Designing a nanobody against a bacterial 8-oxo-dGTP diphosphatase

One loop glutamate stands out on the target, a bacterial 8-oxo-dGTP diphosphatase: four CDR2 residues of the starting nanobody gather around it. All structures and binding changes here are computed by a model that predicts and rates each interface, and none is measured.

Target sequence: MRRKIRVVGAMIERDGKYLITQRPARASLPLLWEFPGGRVEPGETDEEALARELSEEMGIEVAVGPRVIHVEHAYESYDIDFCVYRCRHVDGVIQHQGVNDHRWVSPHELDDYEFPAADEKTIAKLLGL

Starting nanobody: QVQLQESGGGLVEAGGSLRLSCLGSGLTVSILSMGWFRQAPGKEREFVASISRRGRTINYADSVKGRFTISRDNAKNTVYLQMSSLKPEDTAVYYCAGLILYDVYVWGQGTQVTVSS

Numbering runs sequentially along each chain, with no antibody scheme. Mutated residues are always the binder's, and the partners they touch are the target's. The starting nanobody is the current lead until a design improves on it.

1. The first design changes L to M at position 101 and V to L at position 106, both in CDR3. L101 rests against the target's F82, P116 and A118, while V106 grazes Y78. Should we worry about binding? Yes, it is predicted to worsen, so the current lead stays. M101 shifts to V7, I80 and F82, and L106 still only grazes Y78. Leaving P116 and A118 may be the cost.

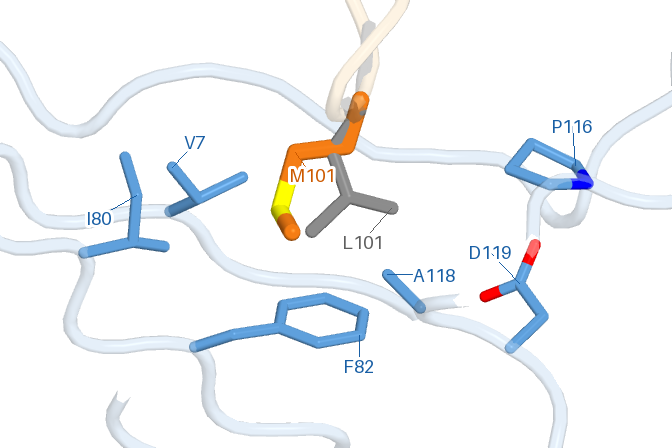
L to M at position 101 is shown with the old side chain gray, the new one orange, and target residues including F82, P116 and A118 blue. Dashes in these pictures mark polar contacts in a single prediction; the discussion ignores those that don't recur across predictions.

2. Next come I to L at position 31 in CDR1 and Y to F at position 105 in CDR3. I31 touches A117, while Y105 lies against S28 and L29 and hydrogen-bonds to R23 and, through its backbone, Y78. Does this design retain less affinity than the current lead? No, it is predicted to hold more, and both mutations carry forward. F105 gives up only the R23 bond, the binder's L31 touches A117, and its S50 now meets L29. The hydroxyl seems dispensable beside a greasy leucine, though neither mutation can be credited alone.

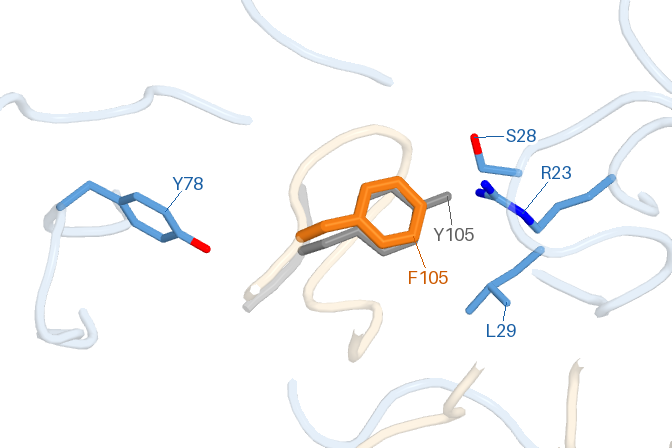
Y to F at position 105 is shown with target R23, S28, L29 and Y78.

3. This design makes L to Y at position 32 in CDR1 and L to I at position 101. The binder's L32 has no steady partner, while L101 touches V7, F82, P116 and A118. Is the pair tolerated without loss of affinity? Yes, predicted affinity even improves, and this becomes the current lead. Y32 hydrogen-bonds to Y75, and I101 keeps all four partners. Adding a polar contact while preserving the hydrophobic fit plausibly explains the gain.

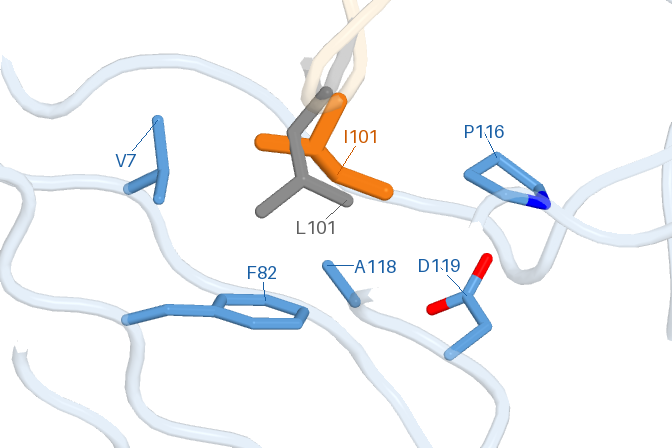
L to I at position 101 is shown with target V7, F82, P116 and A118.

4. Now take T to S at position 57 in CDR2 and D to W at position 103 in CDR3. T57 touches the target's L32, and D103 forms a salt bridge with R39. Does binding go up, go down or stay flat? Down, in the prediction. S57 makes only glancing contact, and W103 lies against R23, P24 and A27. That new packing probably fails to repay the lost charge pair and threonine methyl.

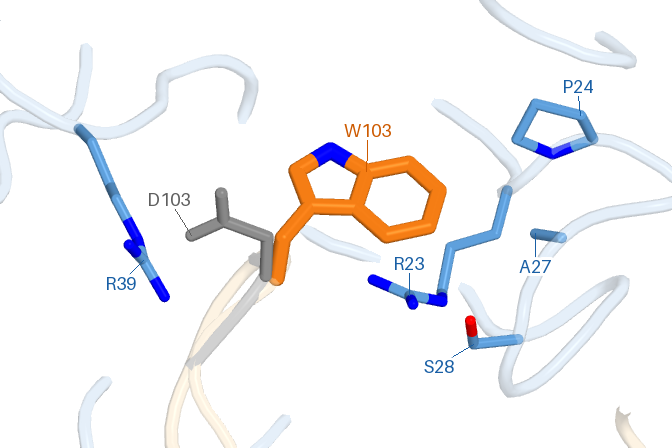
D to W at position 103 is shown with target R23, P24, A27 and R39.

5. Here the mutations are G to S at position 55 in CDR2 and I to V at position 100 in CDR3. G55 brushes E114, and I100 leans on Y75 and Y78. Might they wreck binding? No, predicted binding is about the same, and the current lead stays. S55 remains peripheral, while V100 keeps Y75 and trades Y78 for I80, apparently an even hydrophobic exchange.

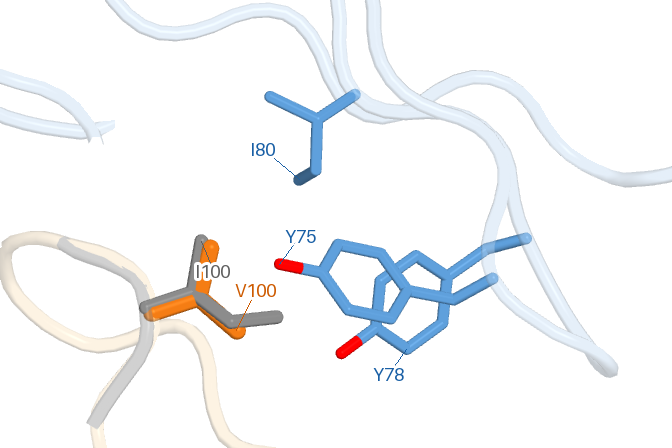
I to V at position 100 is shown with target Y75, Y78 and I80.

6. CDR2 receives S to D at position 50 and N to D at position 59. S50 touches L29, while N59 sits against P30 and hydrogen-bonds to its backbone. Is less affinity retained? Yes, far less is predicted. The model finds no reliable placement for the binder, so new contacts cannot be read. Two carboxylates are probably hard to accommodate against this nonpolar loop.

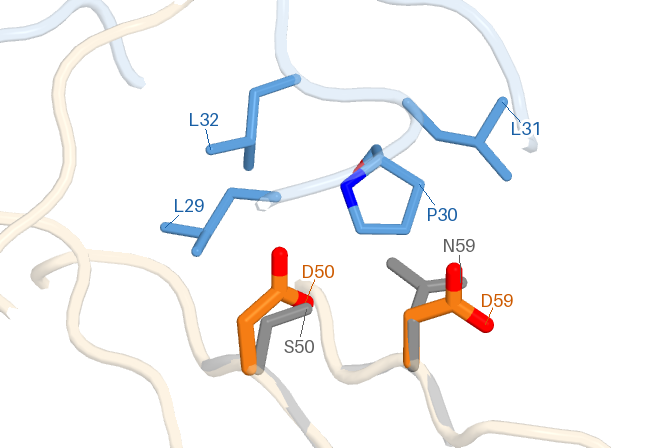
S to D at position 50 and N to D at position 59 are overlaid on the earlier pose, beside target L29 and P30.

7. CDR3 takes L to P at position 99 and Y to M at position 102. L99 touches R23 and L29. Y102 nestles among V7, E34, P36, G37, G38 and F82, hydrogen-bonds to the F35 and P36 backbone, and bonds to R23 through its own backbone. Are these mutations tolerated? No, predicted affinity falls sharply. M102 keeps only V7 and G38, while P99 meets the target's L29, L32, P116 and A117. The pocket is probably underfilled, and proline may also reshape the loop.

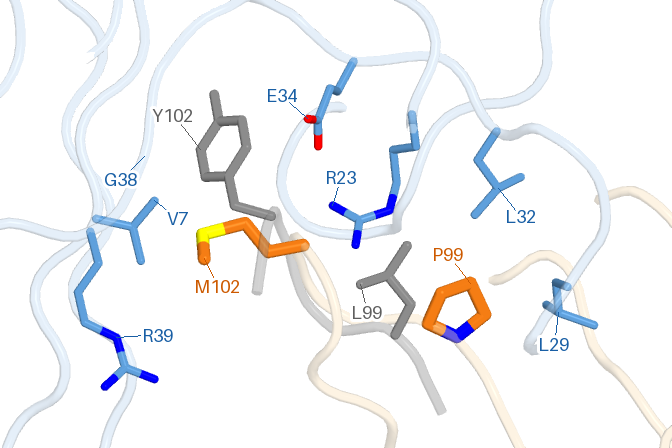
L to P at position 99 and Y to M at position 102 are shown with target V7, R23, L29 and G38.

8. Consider R to W at position 53 and R to K at position 54, in CDR2. R53 hydrogen-bonds to E114 and F115, touches A117 and forms a salt bridge with E120, while R54 bonds to Y113 and E114. Up, down or flat? Predicted binding goes far down. W53 spreads along the target from E114 to A117 and reaches E120, but has no charge to offer it. K54 loses the Y113 bond. Extra packing seems a poor substitute for these polar contacts.

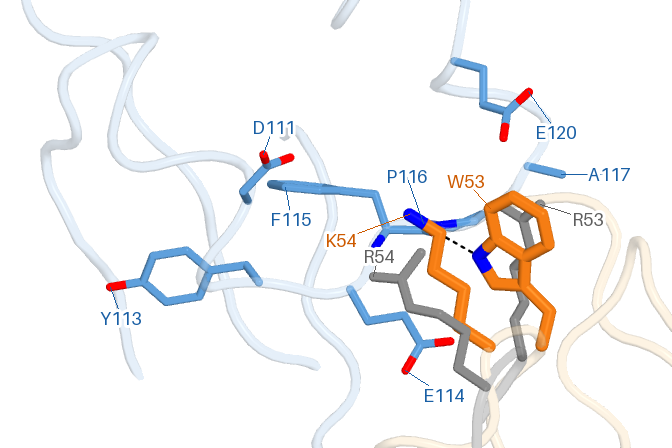
R to W at position 53 and R to K at position 54 are shown with target Y113, E114 and E120.

9. This design pairs R to F at position 53, the partner of E120, with Y to F at position 102, the pocket residue bonded to F35 and P36. Is there cause for worry? Yes, binding is predicted to worsen greatly. F53 touches only E114. F102 still fills the pocket but, lacking a hydroxyl, loses the bonds to F35 and P36. Either loss could be responsible.

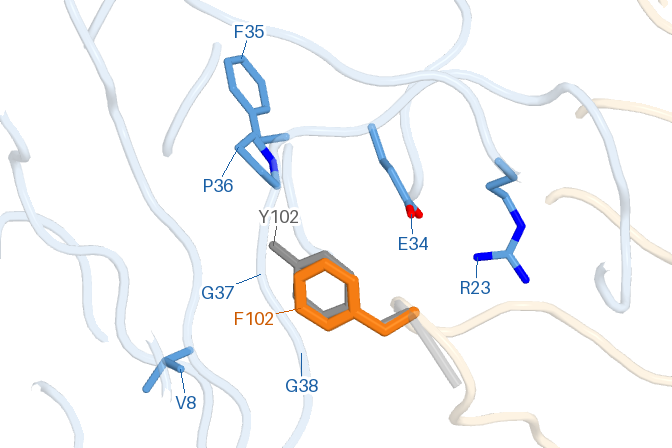
Y to F at position 102 is shown with target E34, F35, P36 and G37.

10. Now S to A at position 50, beside L29, joins Y to M at position 102, in the pocket by F35 and P36. Does the design hold less affinity than the current lead? Yes, it is predicted to hold less. A50 keeps L29, whereas M102 loses E34, F35 and P36, making it the likelier cause. The drop is milder than in design 7, suggesting that proline adds harm there.

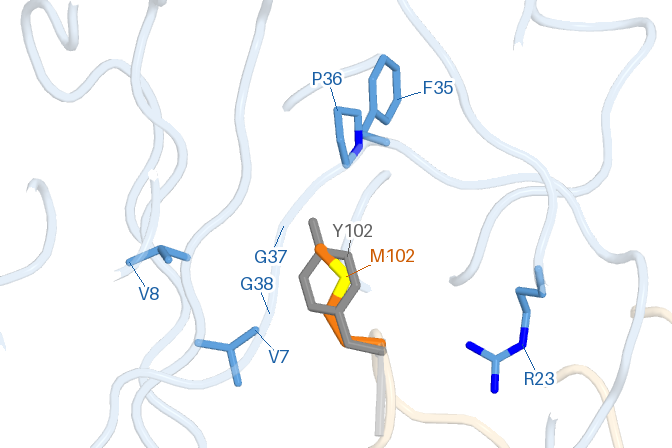
Y to M at position 102 is shown with target V7, F35, P36 and G38.

11. In CDR2 come S to K at position 52 and R to H at position 56. Both original residues hydrogen-bond to E114, and R56 adds a salt bridge to it. Does affinity survive intact? No, a large loss is predicted. K52 touches E114 without bonding, and H56 has no steady contact. A nearby positive charge seems insufficient without the geometry to pair it.

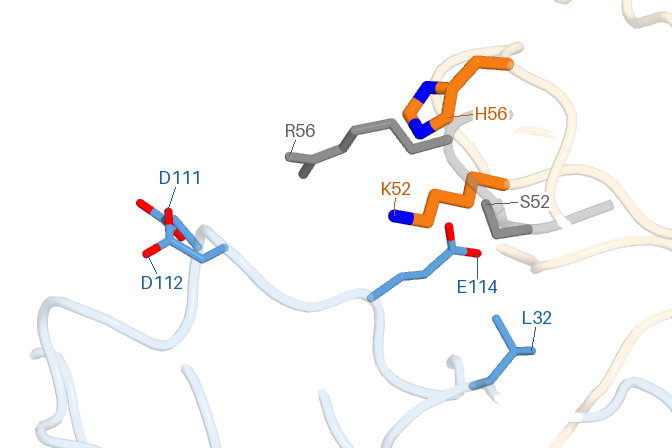
S to K at position 52 and R to H at position 56 are shown with target D111, D112 and E114.

12. Next are Y to K at position 102, in the pocket beside E34, and F to N at position 105, against S28 and L29. Which way does binding move, if at all? Far down, the model predicts. K102 gains a salt bridge with E34 but loses P36 and F82. N105 hydrogen-bonds to S28 but leaves L29. The new polar contacts apparently cannot replace two aromatic rings.

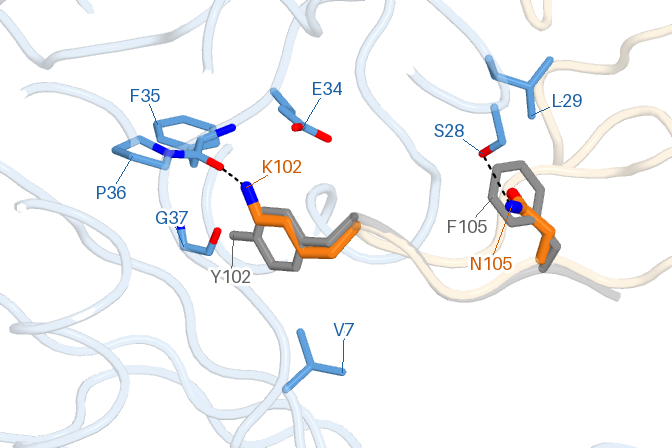
Y to K at position 102 and F to N at position 105 are shown with target S28, L29 and E34.

13. This design combines S to A at position 50 with L to W at position 99. Both original residues touch L29, and L99 also meets R23. Should we fear for binding? Yes, it is predicted to weaken. W99 adds the target's L32, E34 and P116, but A50 hardly reaches L29 and the binder's Y102 loses E34. The bulky indole may crowd its neighbors.

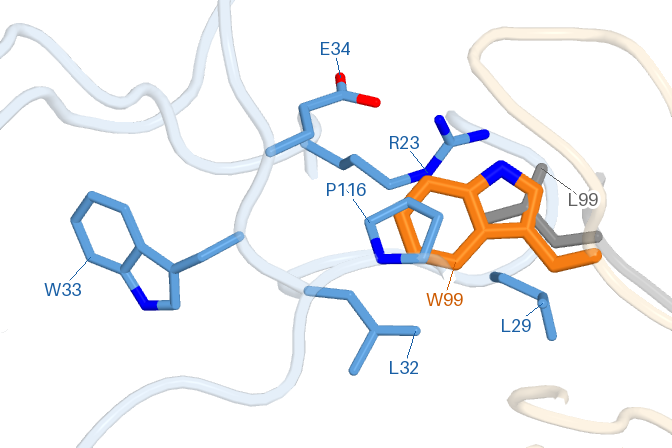
L to W at position 99 is shown with target R23, L29, L32, E34 and P116.

14. CDR1 receives L to I at position 31 and S to D at position 33. In the current lead, the binder's L31 only brushes A117, and S33 skims the target's L29 and L32. Is less affinity retained? Yes, far less, by prediction. Both new residues remain marginal, so their own contacts explain little, but the binder's Y32 loses its bond to Y75 and R53 its bond to E114. A charge near two leucines may unsettle the loops.

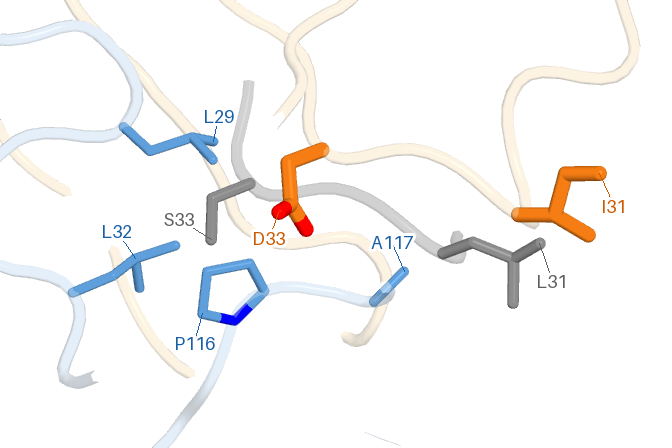
L to I at position 31 and S to D at position 33 are shown with target L29, L32, P116 and A117.

15. Take L to T at position 99, against R23 and L29, with Y to F at position 102, bonded to F35 and P36. Is this tolerated without loss? No, predicted affinity drops steeply. T99 keeps only L29, and F102 again occupies the pocket without those two bonds. The repeat points to the hydroxyl, although no design isolates it.

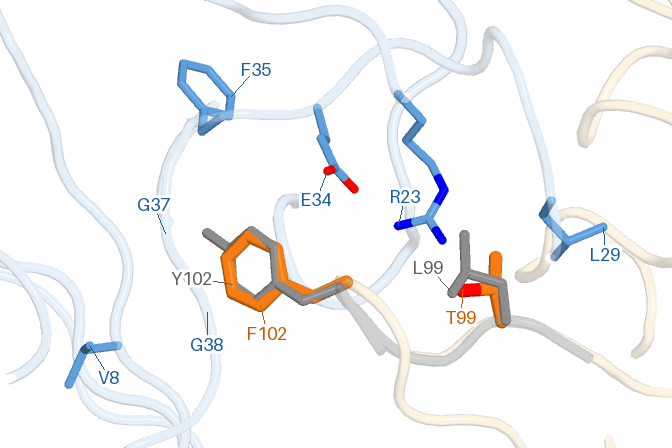
L to T at position 99 and Y to F at position 102 are shown with target R23, L29 and F35.

16. Here CDR1 takes L to M at position 31, at the edge of A117, and S to A at position 33, skimming the target's L29 and L32. Up, down or flat? About flat in the model, so the current lead stays. M31 settles against A117, and A33 remains marginal. These positions seem to accept modest uncharged replacements.

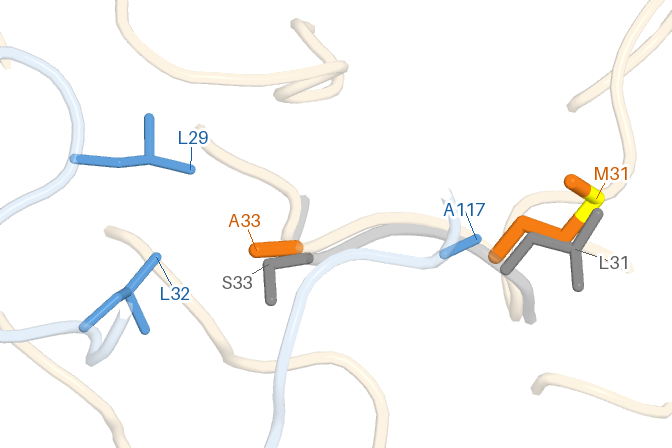
L to M at position 31 and S to A at position 33 are shown with target L29, L32 and A117.

17. Now come Y to D at position 102, in the pocket lined by V7 and E34, and F to L at position 105, against S28 and L29. Might this wreck binding? Yes, it is predicted to be far worse. No trustworthy arrangement of the complex emerges. A short, negative aspartate would plausibly leave the pocket unfilled and repel E34.

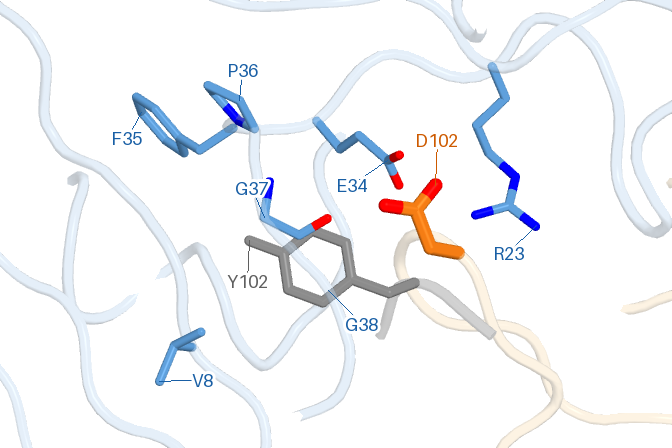
Y to D at position 102 is overlaid on the earlier pose, among target R23, E34, F35 and P36.

18. This design makes R to V at position 54, which bonds to Y113 and E114, and Y to Q at position 102, which bonds to R23, F35 and P36. Does it retain less affinity? Yes, less is predicted. V54 keeps E114 but loses Y113. Q102 keeps the R23 and F35 bonds but loses E34, P36 and F82, so glutamine seems only a partial mimic of tyrosine.

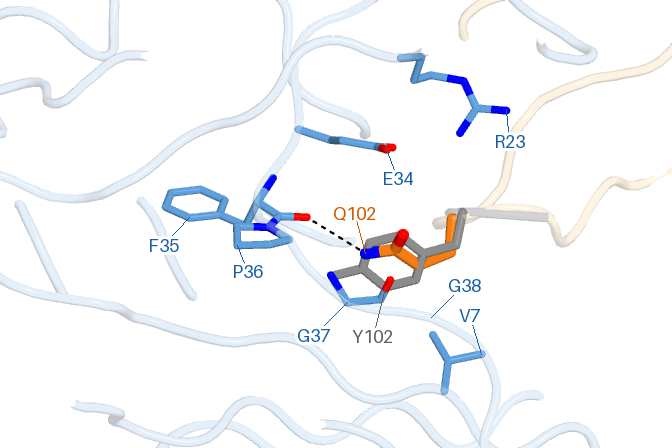
Y to Q at position 102 is shown with target V7, R23, F35 and P36.

The best overall is design 3, which has a confidently modelled interface and is predicted to bind far better than the start. It carries I to L at position 31, L to Y at position 32, L to I at position 101 and Y to F at position 105.

Final nanobody: QVQLQESGGGLVEAGGSLRLSCLGSGLTVSLYSMGWFRQAPGKEREFVASISRRGRTINYADSVKGRFTISRDNAKNTVYLQMSSLKPEDTAVYYCAGLIIYDVFVWGQGTQVTVSS

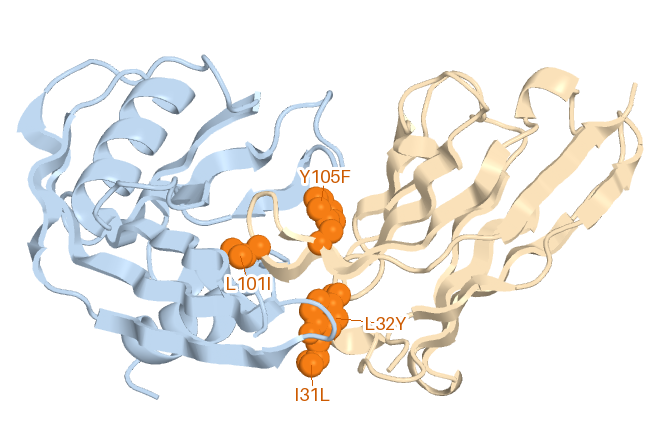
The whole final complex shows the target in pale blue and the binder in pale orange, with side chains that differ from the start as orange spheres.

Because the mutations come in pairs, preferences at single positions are inferences. In the binder's CDR3, the predictions favor tyrosine at 102, whose ring fills the pocket while its hydroxyl bonds to the target's backbone. Around it they favor aliphatic residues at 99 to 101, aspartate at 103 facing R39, and phenylalanine at 105 against L29. In CDR2 they favor serine at 52 and arginines at 53, 54 and 56, engaging the target's acidic stretch around E114 and E120. In CDR1 they favor tyrosine at 32, reaching Y75.

Binder positions 31, 33, 55 and 100 appear to allow modest changes. The predictions disfavor acidic residues near the target's L29 to L32 stretch, proline or extra bulk at binder position 99, and large aromatics in place of salt bridges.